Antibody substitutions against an Oligohymenophorea dynein light chain

A helical glutamate marks this site on dynein light chain from Oligohymenophorea: the starting antibody Fv meets it with a salt bridge, a backbone hydrogen bond and an aromatic ring. All structures and binding effects here are computed, not measured.

Target: MDSGSEEEVQIPENTPPYKVRYQDMDTKLVKDVVRKAEELFEKYPLENNVAVELVQWVKNQPQFKIGEGQWQCIIGENFGCSLTFDAKVLVFFDLESNRKSILLFKSG

Starting Fv: VH: EVQLVESGGGLVQPGGSLRLSCAASGYTFNYYAMNWVRQAPGKGLEWVGWIRINTGRTTYAADFKRRFTFSLDTSKSTAYLQMNSLRAEDTAVYYCAKSLGKDKSTGEREYVWGQGTLVTVSS VL: DIQMTQSPSSLSASVGDRVTITCSASQDVRNPLNWYQQKPGKAPKVLIYFASLLYSGVPSRFSGSGSGTDFTLTISSLQPEDFATYYCQQVYPDPYTFGQGTKVEIK

Backbone model:
């Protein structure tokens, strides 16, 4: 997406292993989300704790002040979903480390 | 049994260098951070920093940032702490410590500390 | 950096006493806070993680409470094996700072 030209300075190269199911978000932002998600799973005992913290973290990062609506997060294991939104920003991915599925998106 | 074993400690002169090893056994050496913590004789615990196993990303406490370097050899399930420009105040027992995430059978968090290796920096 | 301040720095207690140790953070650290027990010459042992969750194999006389900036470790009935130094550590943002420790001694 458009942020590619500004990304060349700050994008970290190494990212925890993950598999994207669906992505409507710049890839460098997806990688930031993946890094944070793995860190949060290390610290927080419950999936809803991780979801709360991920949303709060994303809300406070300048690079995630994109699109309209409010950040939402769903975390589970081997779930699917069908969402009907006008949402501009969404990523749905699996982490290899714990096989959790993370859906992060804006709605509103 | 999950174990972390530190090695490589010893006596070194000020200004010298030393590399510590932290060998992991009893689990897959794939994910989360390996932390380094030190304790000077008679003093409290001090966090040195971490390295993430699957990415190699590092973070150091400010006092160590220029002199200490973490690295990994994943084929040997081993983390390393390279210490340079050592000073007398670096004398301490150095530990590695790690969260293993959840135990799939119990659902509980697992944490492991090594037994420590003593570094003595003395003229 | 977030400073963690433990209180008291040391205490003397008898077997059977209720012991309370506090840990105060200079900034909000939410819930990622661990408590450790350390005996002389040994590595620290995790007692409590996430402020209040008891680590596997730790006796139920240990408990933790608190969130944000103020945290408490309680030993409901002190046993001979509990004479040790106790540390808190926040693990919310790096650097993951420890408290200075609380030494629990036999009276």
């Amino acid at each position: 997406m458009d942020s590619g030209s500004e990304e060349e300075v700050q994008i970290p190269e190494n990212t925890p292993p993950y598999k994207v199911r669906y992505q409507d978000m710049d890839t460098k932002l997806v990688k930031d989300v993946v890094r944070k998600a793995e860190e949060l799973f290390e610290k927080y005992p419950l999936e809803n704790n991780v979801a709360v913290e991920l949303v709060q973290w994303v809300k406070n990062q300048p690079q995630f002040k994109i699109g309209e609506g409010q950040w939402q997060c769903i975390i589970g294991e081997n779930f699917g979903c069908s969402l009907t939104f006008d949402a501009k920003v969404l990523v749905f991915f699996d982490l290899e480390s714990n096989r959790k599925s993370i859906l992060l998106f804006k709605s509103g | 049994e999950v174990q972390l074993v530190e090695s490589g400690g010893g006596l070194v002169q000020p200004g010298g260098s030393l590399r510590l090893s932290c060998a992991a056994s009893g689990y897959t050496f794939n994910y989360y951070a390996m932390n380094w913590v030190r304790q000077a004789p008679g003093k409290g615990l001090e966090w040195v920093g971490w390295i993430r196993i699957n990415t190699g990303r590092t973070t150091y406490a400010a006092d160590f940032k220029r002199r200490f370097t973490f690295s990994l050899d994943t084929s040997k399930s081993t983390a390393y702490l390279q210490m340079n420009s050592l000073r007398a105040e670096d004398t301490a027992v150095y530990y590695c410590a790690k969260s293993l995430g959840k135990d799939k059978s119990t659902g509980e968090r697992e944490y492991v500390w090594g037994q420590g290796t003593l570094v003595t920096v003395s003229s | 950096d977030i400073q963690m301040t433990q209180s008291p720095s040391s205490l003397s207690a008898s077997v059977g006493d209720r012991v309370t140790i506090t840990c105060s953070a200079s900034q909000d650290v939410r819930n990622p806070l661990n408590w450790y027990q350390q005996k002389p010459g040994k590595a620290p042992k995790v007692l409590i993680y996430f402020a209040s969750l008891l680590y596997s194999g730790v006796p139920s006389r240990f408990s933790g409470s608190g969130s944000g900036t103020d945290f408490t470790l309680t030993i409901s009935s002190l046993q001979p094996e509990d004479f040790a130094t106790y540390y808190c550590q926040q693990v919310y943002p790096d650097p993951y700072t420890f408290g200075q420790g609380t030494k629990v001694e036999i009276k």

Numbering is sequential along each chain, not by an antibody scheme. "Heavy-chain" and "light-chain" always mean the antibody. Each mutant is made from and compared with the reference, the best design so far.

1. Once heavy-chain Asn54→Gly is in the sequence, predicted affinity is higher. This CDR-H2 position gives up packing on target Pro16 and Pro17 and a hydrogen bond to Glu38, while heavy-chain Arg52 gains a salt bridge to target Glu39. Removing the side chain may let the arginine settle against the acidic helix. The mutant becomes the reference.

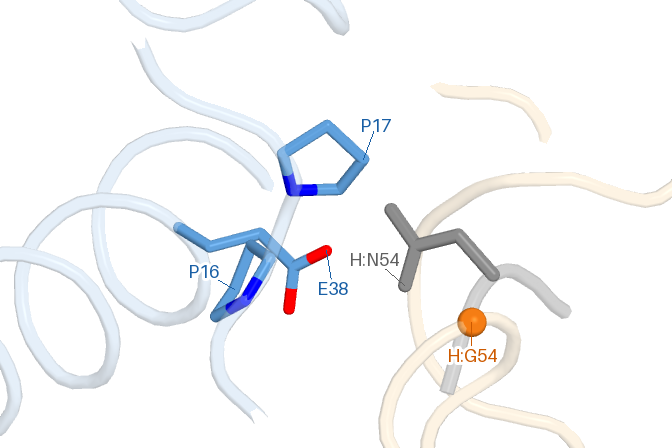
Heavy-chain Asn54→Gly near target Pro16, Pro17 and Glu38, with the old side chain gray, the new orange and the target blue. Only one of the repeated predictions is pictured each time, with dashes for its possible hydrogen bonds; a bond that most other predictions lack is treated as absent in the text.

2. Note on heavy-chain Tyr32→Ile + Arg52→Asn + Lys102→Arg + light-chain Tyr96→Gln: predicted affinity weakens greatly. No reliable pose emerges. In the reference, heavy-chain Arg52 pairs with target Glu38, Glu39 and Glu42, so losing its charge is one plausible cause.

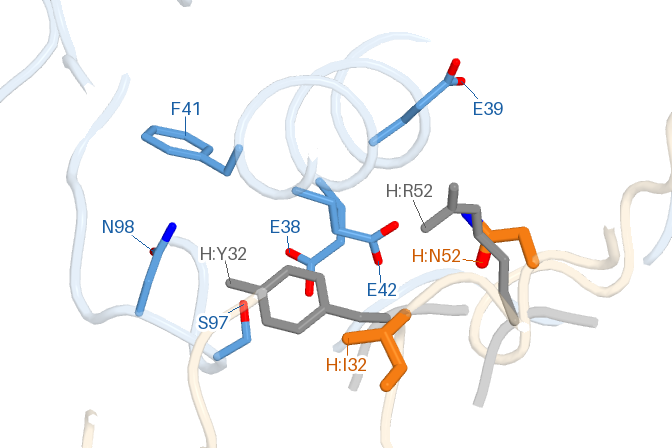
Heavy-chain Tyr32→Ile + Arg52→Asn near target Glu38, Glu39 and Glu42.

3. The computed binding call for heavy-chain Arg52→Gln + Thr55→Ile + Arg109→Ile + light-chain Tyr92→Phe is a large loss. The antibody cannot be placed confidently. Glutamine cannot supply the salt bridges of heavy-chain Arg52, nor isoleucine the hydrogen bonds from Arg109 to the target backbone at Phe41, Glu42 and Tyr44.

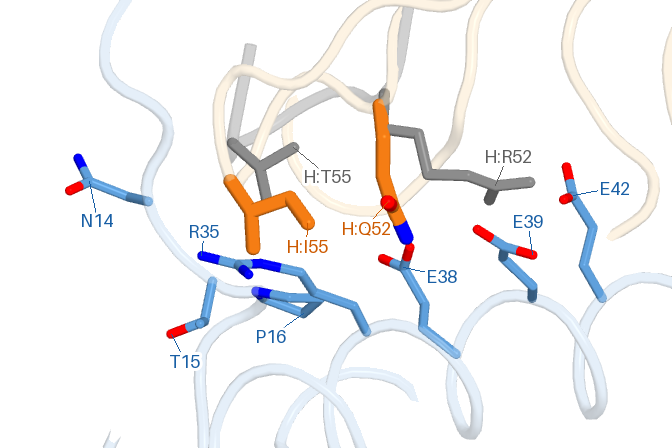
Heavy-chain Thr55→Ile + Arg52→Gln, overlaid on the reference pose, near target Thr15, Glu39 and Glu42.

4. With heavy-chain Lys104→Arg in place, predicted affinity is about unchanged. This CDR-H3 residue trades a salt bridge with target Glu77 for a hydrogen bond to the Glu96 backbone and packing against Arg99, apparently an even exchange. The reference keeps lysine.

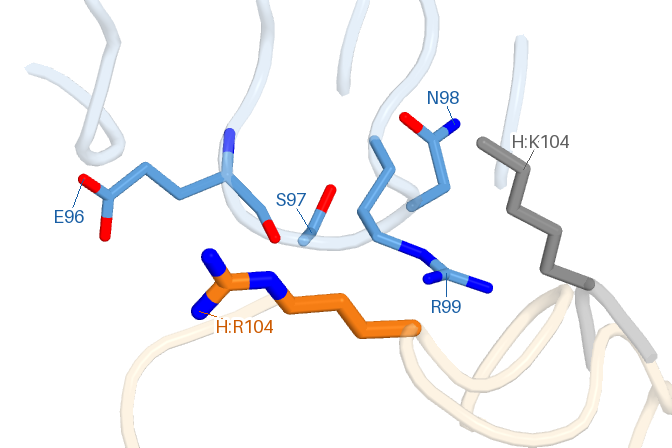
Heavy-chain Lys104→Arg near target Glu96 and Arg99, with the reference overlaid on the new pose.

5. Note on heavy-chain Tyr32→Lys + Arg57→Asp + Arg109→Tyr + light-chain Phe50→Met: modelled affinity falls sharply. The new charges look complementary to target Glu38, Glu42 and Arg35, yet no dependable complex forms. Losing the rings that cover those glutamates and target Tyr44 and Pro45 may outweigh any attraction.

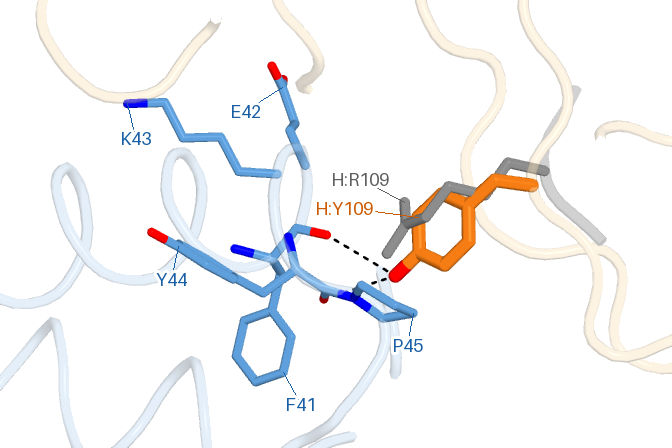
Heavy-chain Arg109→Tyr beside target Phe41 through Pro45.

6. The predicted call for heavy-chain Tyr32→Asp is a large loss. The pose becomes uncertain. This CDR-H1 tyrosine lies against target Glu38 and Glu42, so aspartate probably both removes packing and repels the acidic helix.

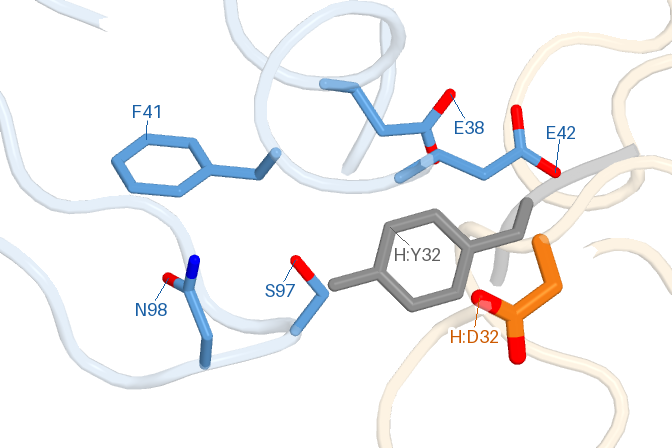
Heavy-chain Tyr32→Asp, overlaid on the reference pose, near target Glu38 and Glu42.

7. Once heavy-chain Ile53→Asn is introduced, expected affinity is far lower. No convincing pose remains. Contacts do not explain this, since the isoleucine has no steady target partner; it may support the shape of CDR-H2.

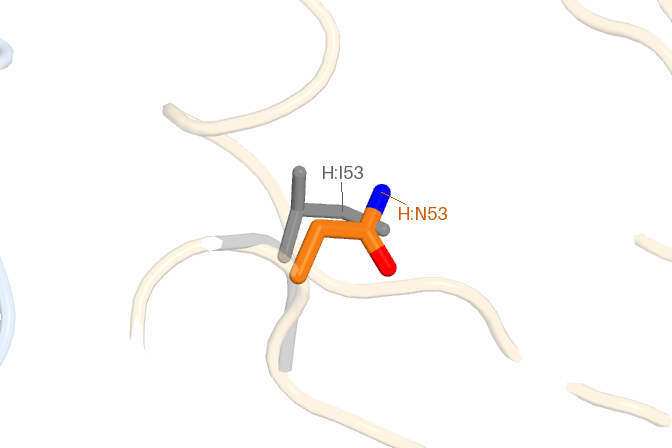
Heavy-chain Ile53→Asn, overlaid on the reference pose, with no target residue close enough to draw.

8. Note on heavy-chain Ala33→Gly + Met34→Leu + Gly54→Asn + Arg57→Tyr: predicted affinity drops steeply. Placement on the target is unresolved. The set reverses the helpful first substitution, and glycine may loosen the CDR-H1 backbone that hydrogen-bonds to target Glu42.

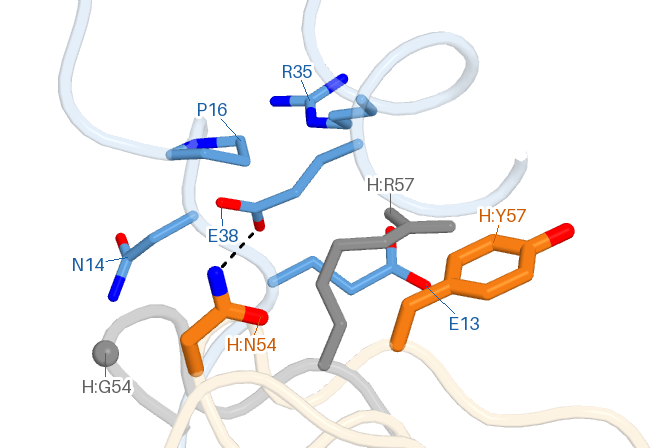
Heavy-chain Arg57→Tyr + Gly54→Asn near target Pro16, Arg35 and Glu38.

9. The computed call for heavy-chain Ser99→Arg + light-chain Phe50→Val + Tyr96→Leu is a large loss. There is no trustworthy pose to inspect. Valine may cover target Tyr44 and Pro45 poorly, and arginine may crowd a spot where serine only grazes target Glu42.

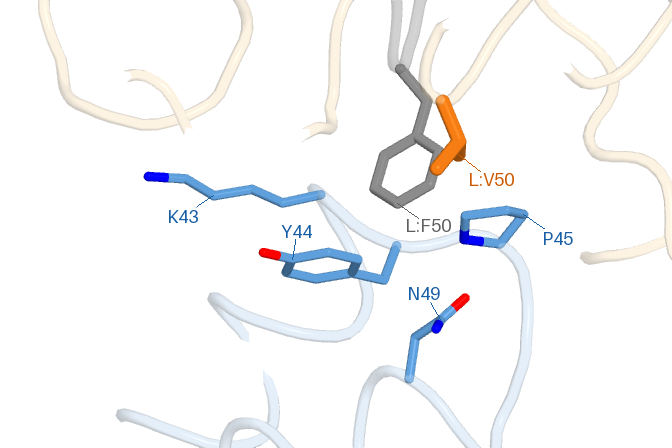
Light-chain Phe50→Val near target Tyr44 and Pro45.

10. With heavy-chain Gly56→Ser + Arg109→Tyr + light-chain Arg30→His in place, predicted affinity is much lower. No clear binding mode appears. The replaced arginines supply hydrogen bonds to the target backbone and a salt bridge to target Glu53, respectively, while the glycine may matter for loop shape. Their effects cannot be separated.

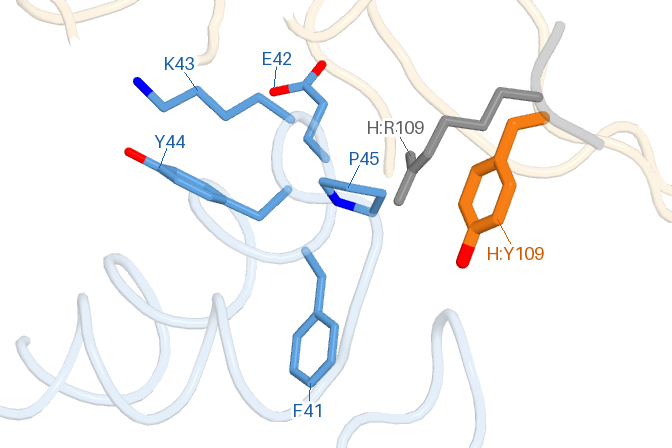
Heavy-chain Arg109→Tyr, overlaid on the reference pose, beside target Phe41 through Pro45.

11. Note on heavy-chain Arg52→Tyr + Ser99→Thr + light-chain Pro32→Leu: computed affinity weakens greatly. The complex is poorly defined. Likely contributors are the positive charge removed from beside the target's glutamates and the loss of the CDR-L1 proline resting on target Tyr44.

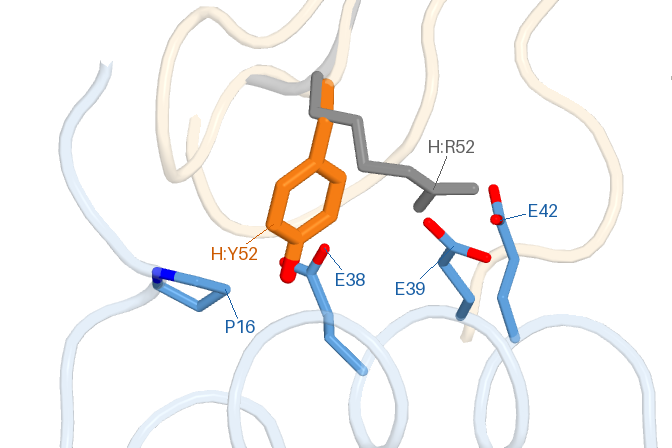
Heavy-chain Arg52→Tyr, overlaid on the reference pose, near target Glu38, Glu39 and Glu42.

12. The predicted call for heavy-chain Thr55→Gly + Ser99→Thr + light-chain Phe50→Leu + Asp94→Pro is a large loss. The antibody finds no reliable position. Glycine removes the side chain lying along target Asn14 to Pro16, and leucine replaces the ring against target Tyr44 and Pro45, so packing may suffer at both patches.

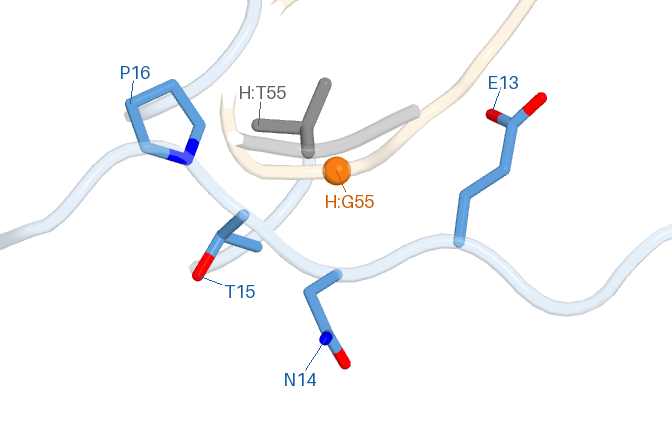
Heavy-chain Thr55→Gly, overlaid on the reference pose, beside target Glu13 through Pro16.

13. Once heavy-chain Asn35→Trp + Arg57→Phe + Arg109→Phe + light-chain Tyr96→Glu are in the sequence, predicted affinity is higher. Heavy-chain Phe57 packs against target Arg35 without the former like-charge pairing, and heavy-chain Phe109 replaces hydrogen bonds with packing along target Glu42 to Pro45. Light-chain Glu96, in CDR-L3, forms a salt bridge with target Lys43, which the tyrosine only brushes. Heavy-chain Trp35 makes little contact, and heavy-chain Arg52 loses its bridges to target Glu38 and Glu39. Better charge matching and packing may share the credit. This mutant becomes the reference.

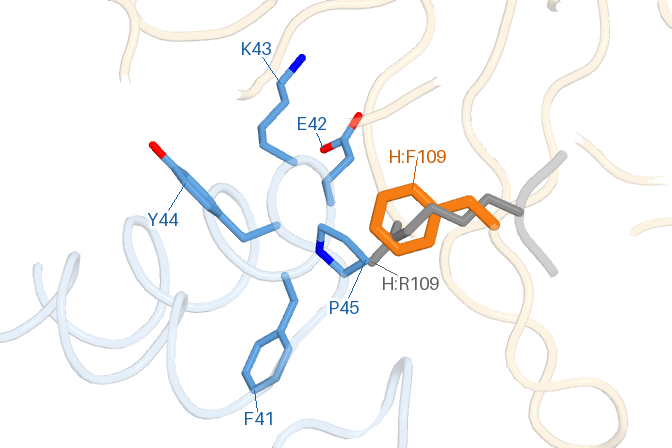
Heavy-chain Arg109→Phe beside target Phe41 through Pro45.

14. Note on heavy-chain Tyr32→His + Ala33→Lys + light-chain Glu96→Ser: modelled affinity falls sharply. The pose shifts, and the new lysine pairs with target Glu42 while heavy-chain Arg52 loses that partner. Histidine keeps none of the tyrosine's steady contacts, and serine drops the bridge to target Lys43. The new pairing apparently cannot compensate.

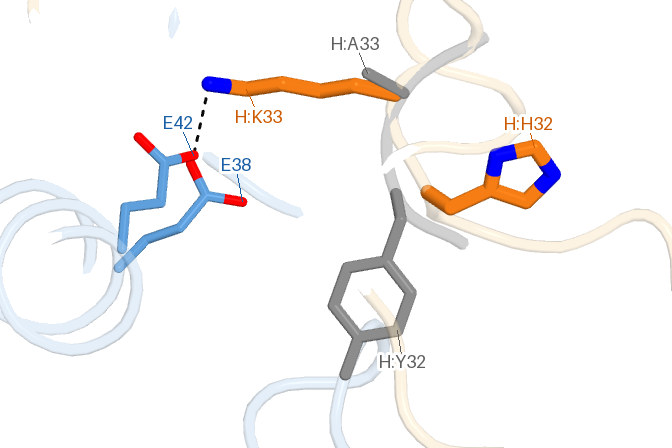
Heavy-chain Tyr32→His + Ala33→Lys near target Glu38 and Glu42, with the reference overlaid on the new pose.

15. The computed call for heavy-chain Trp35→Asn + Ser99→Thr + Lys104→Arg is a gain. Where lysine only skims the target, arginine bridges to target Glu77, hydrogen-bonds to the Asn98 backbone and lies against Arg99. Threonine keeps serine's packing on target Glu42, and the restored asparagine makes no steady contact. Lys104→Arg alone is neutral in mutant 4, so the gain may depend on its companions or the changed background. This mutant becomes the reference.

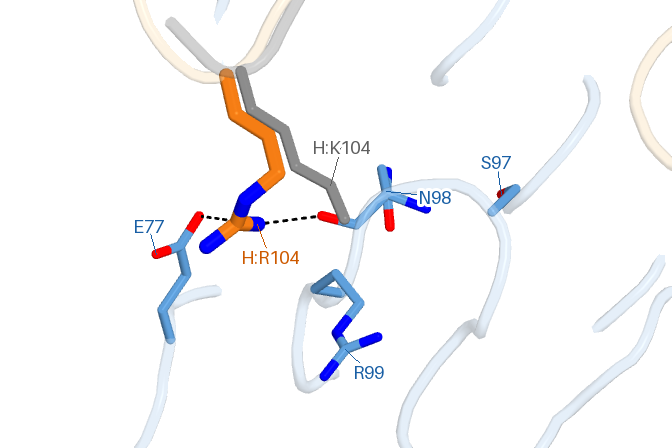
Heavy-chain Lys104→Arg near target Glu77, Asn98 and Arg99.

16. With heavy-chain Ala33→Gly + Thr55→Ser + light-chain Val91→Gly in place, expected affinity is far lower. No pose is well supported. Each substitution trims a residue whose backbone hydrogen-bonds to the target, at Glu42, Asn14 and Lys43 respectively. Looser loops and thinner packing are plausible causes.

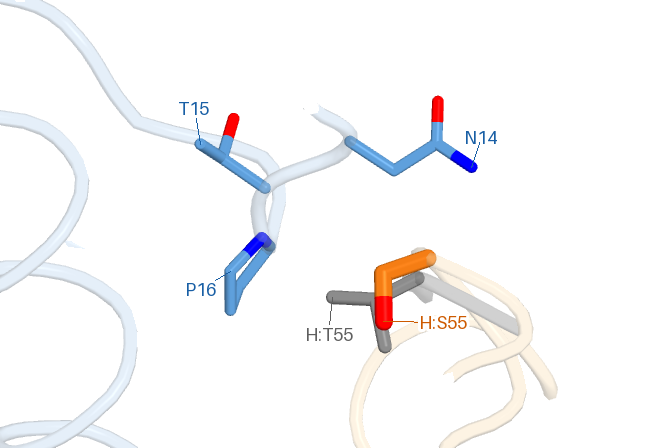
Heavy-chain Thr55→Ser, overlaid on the reference pose, beside target Asn14 through Pro16.

17. Note on heavy-chain Phe109→Leu + light-chain Val91→Arg + Tyr92→Ser: predicted affinity weakens greatly. In a shifted pose, leucine reaches only target Pro45. Serine loses the tyrosine's hydrogen bond to target Lys36 and its packing on Glu39 and Leu40, while arginine keeps the backbone bond to target Lys43 but not valine's packing. The rings appear to provide coverage that smaller residues cannot.

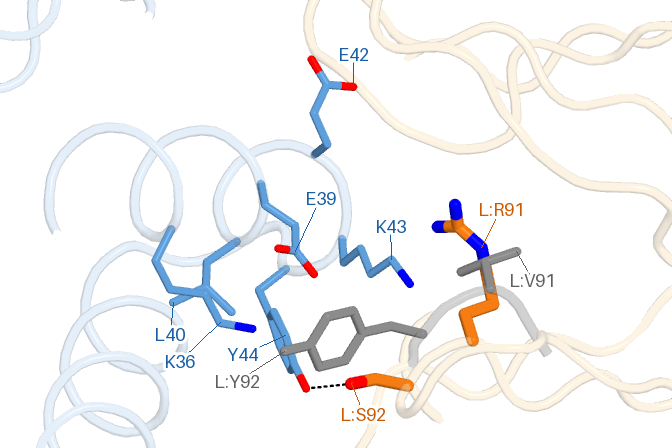
Light-chain Tyr92→Ser + Val91→Arg near target Lys36, Glu39, Lys43 and Tyr44.

The best design is mutant 15: VH: EVQLVESGGGLVQPGGSLRLSCAASGYTFNYYAMNWVRQAPGKGLEWVGWIRIGTGFTTYAADFKRRFTFSLDTSKSTAYLQMNSLRAEDTAVYYCAKTLGKDRSTGEFEYVWGQGTLVTVSS VL: DIQMTQSPSSLSASVGDRVTITCSASQDVRNPLNWYQQKPGKAPKVLIYFASLLYSGVPSRFSGSGSGTDFTLTISSLQPEDFATYYCQQVYPDPETFGQGTKVEIK

It carries heavy-chain Asn54→Gly + Arg57→Phe + Ser99→Thr + Lys104→Arg + Arg109→Phe + light-chain Tyr96→Glu. Its predicted binding is far better than that of the start, with moderate confidence in the modelled interface.

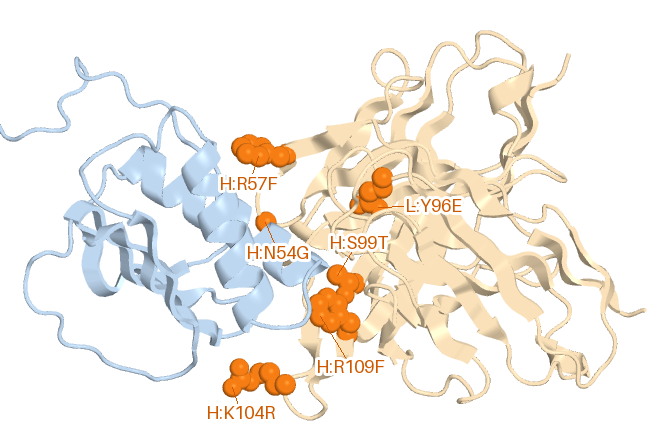
The final complex, with the target pale blue, the antibody pale orange and side chains that differ from the start as orange spheres.

At the target's acidic helix, the predictions favor heavy-chain Tyr32 over target Glu38 and Glu42, with positively charged heavy-chain Arg52 and the Ala33 backbone also engaging target Glu42. Around target Lys43, they favor an acid at light-chain position 96 and packing from light-chain Val91 and Tyr92. Target Tyr44 and Pro45 suit phenylalanine at heavy-chain 109 and light-chain 50. At the edges, the favored heavy-chain residues are a small Gly54, Thr55 along the target's N-terminal loop, uncharged Phe57 beside target Arg35, and Arg104 near target Glu77.

The clearest things to avoid are aspartate at heavy-chain 32 and asparagine at heavy-chain 53, each predicted to be very costly alone. Replacing heavy-chain Arg52, shrinking the aromatic contacts or using tyrosine at heavy-chain 109 also looks unfavorable, although that evidence, like most of the preferences above, comes from combined substitutions.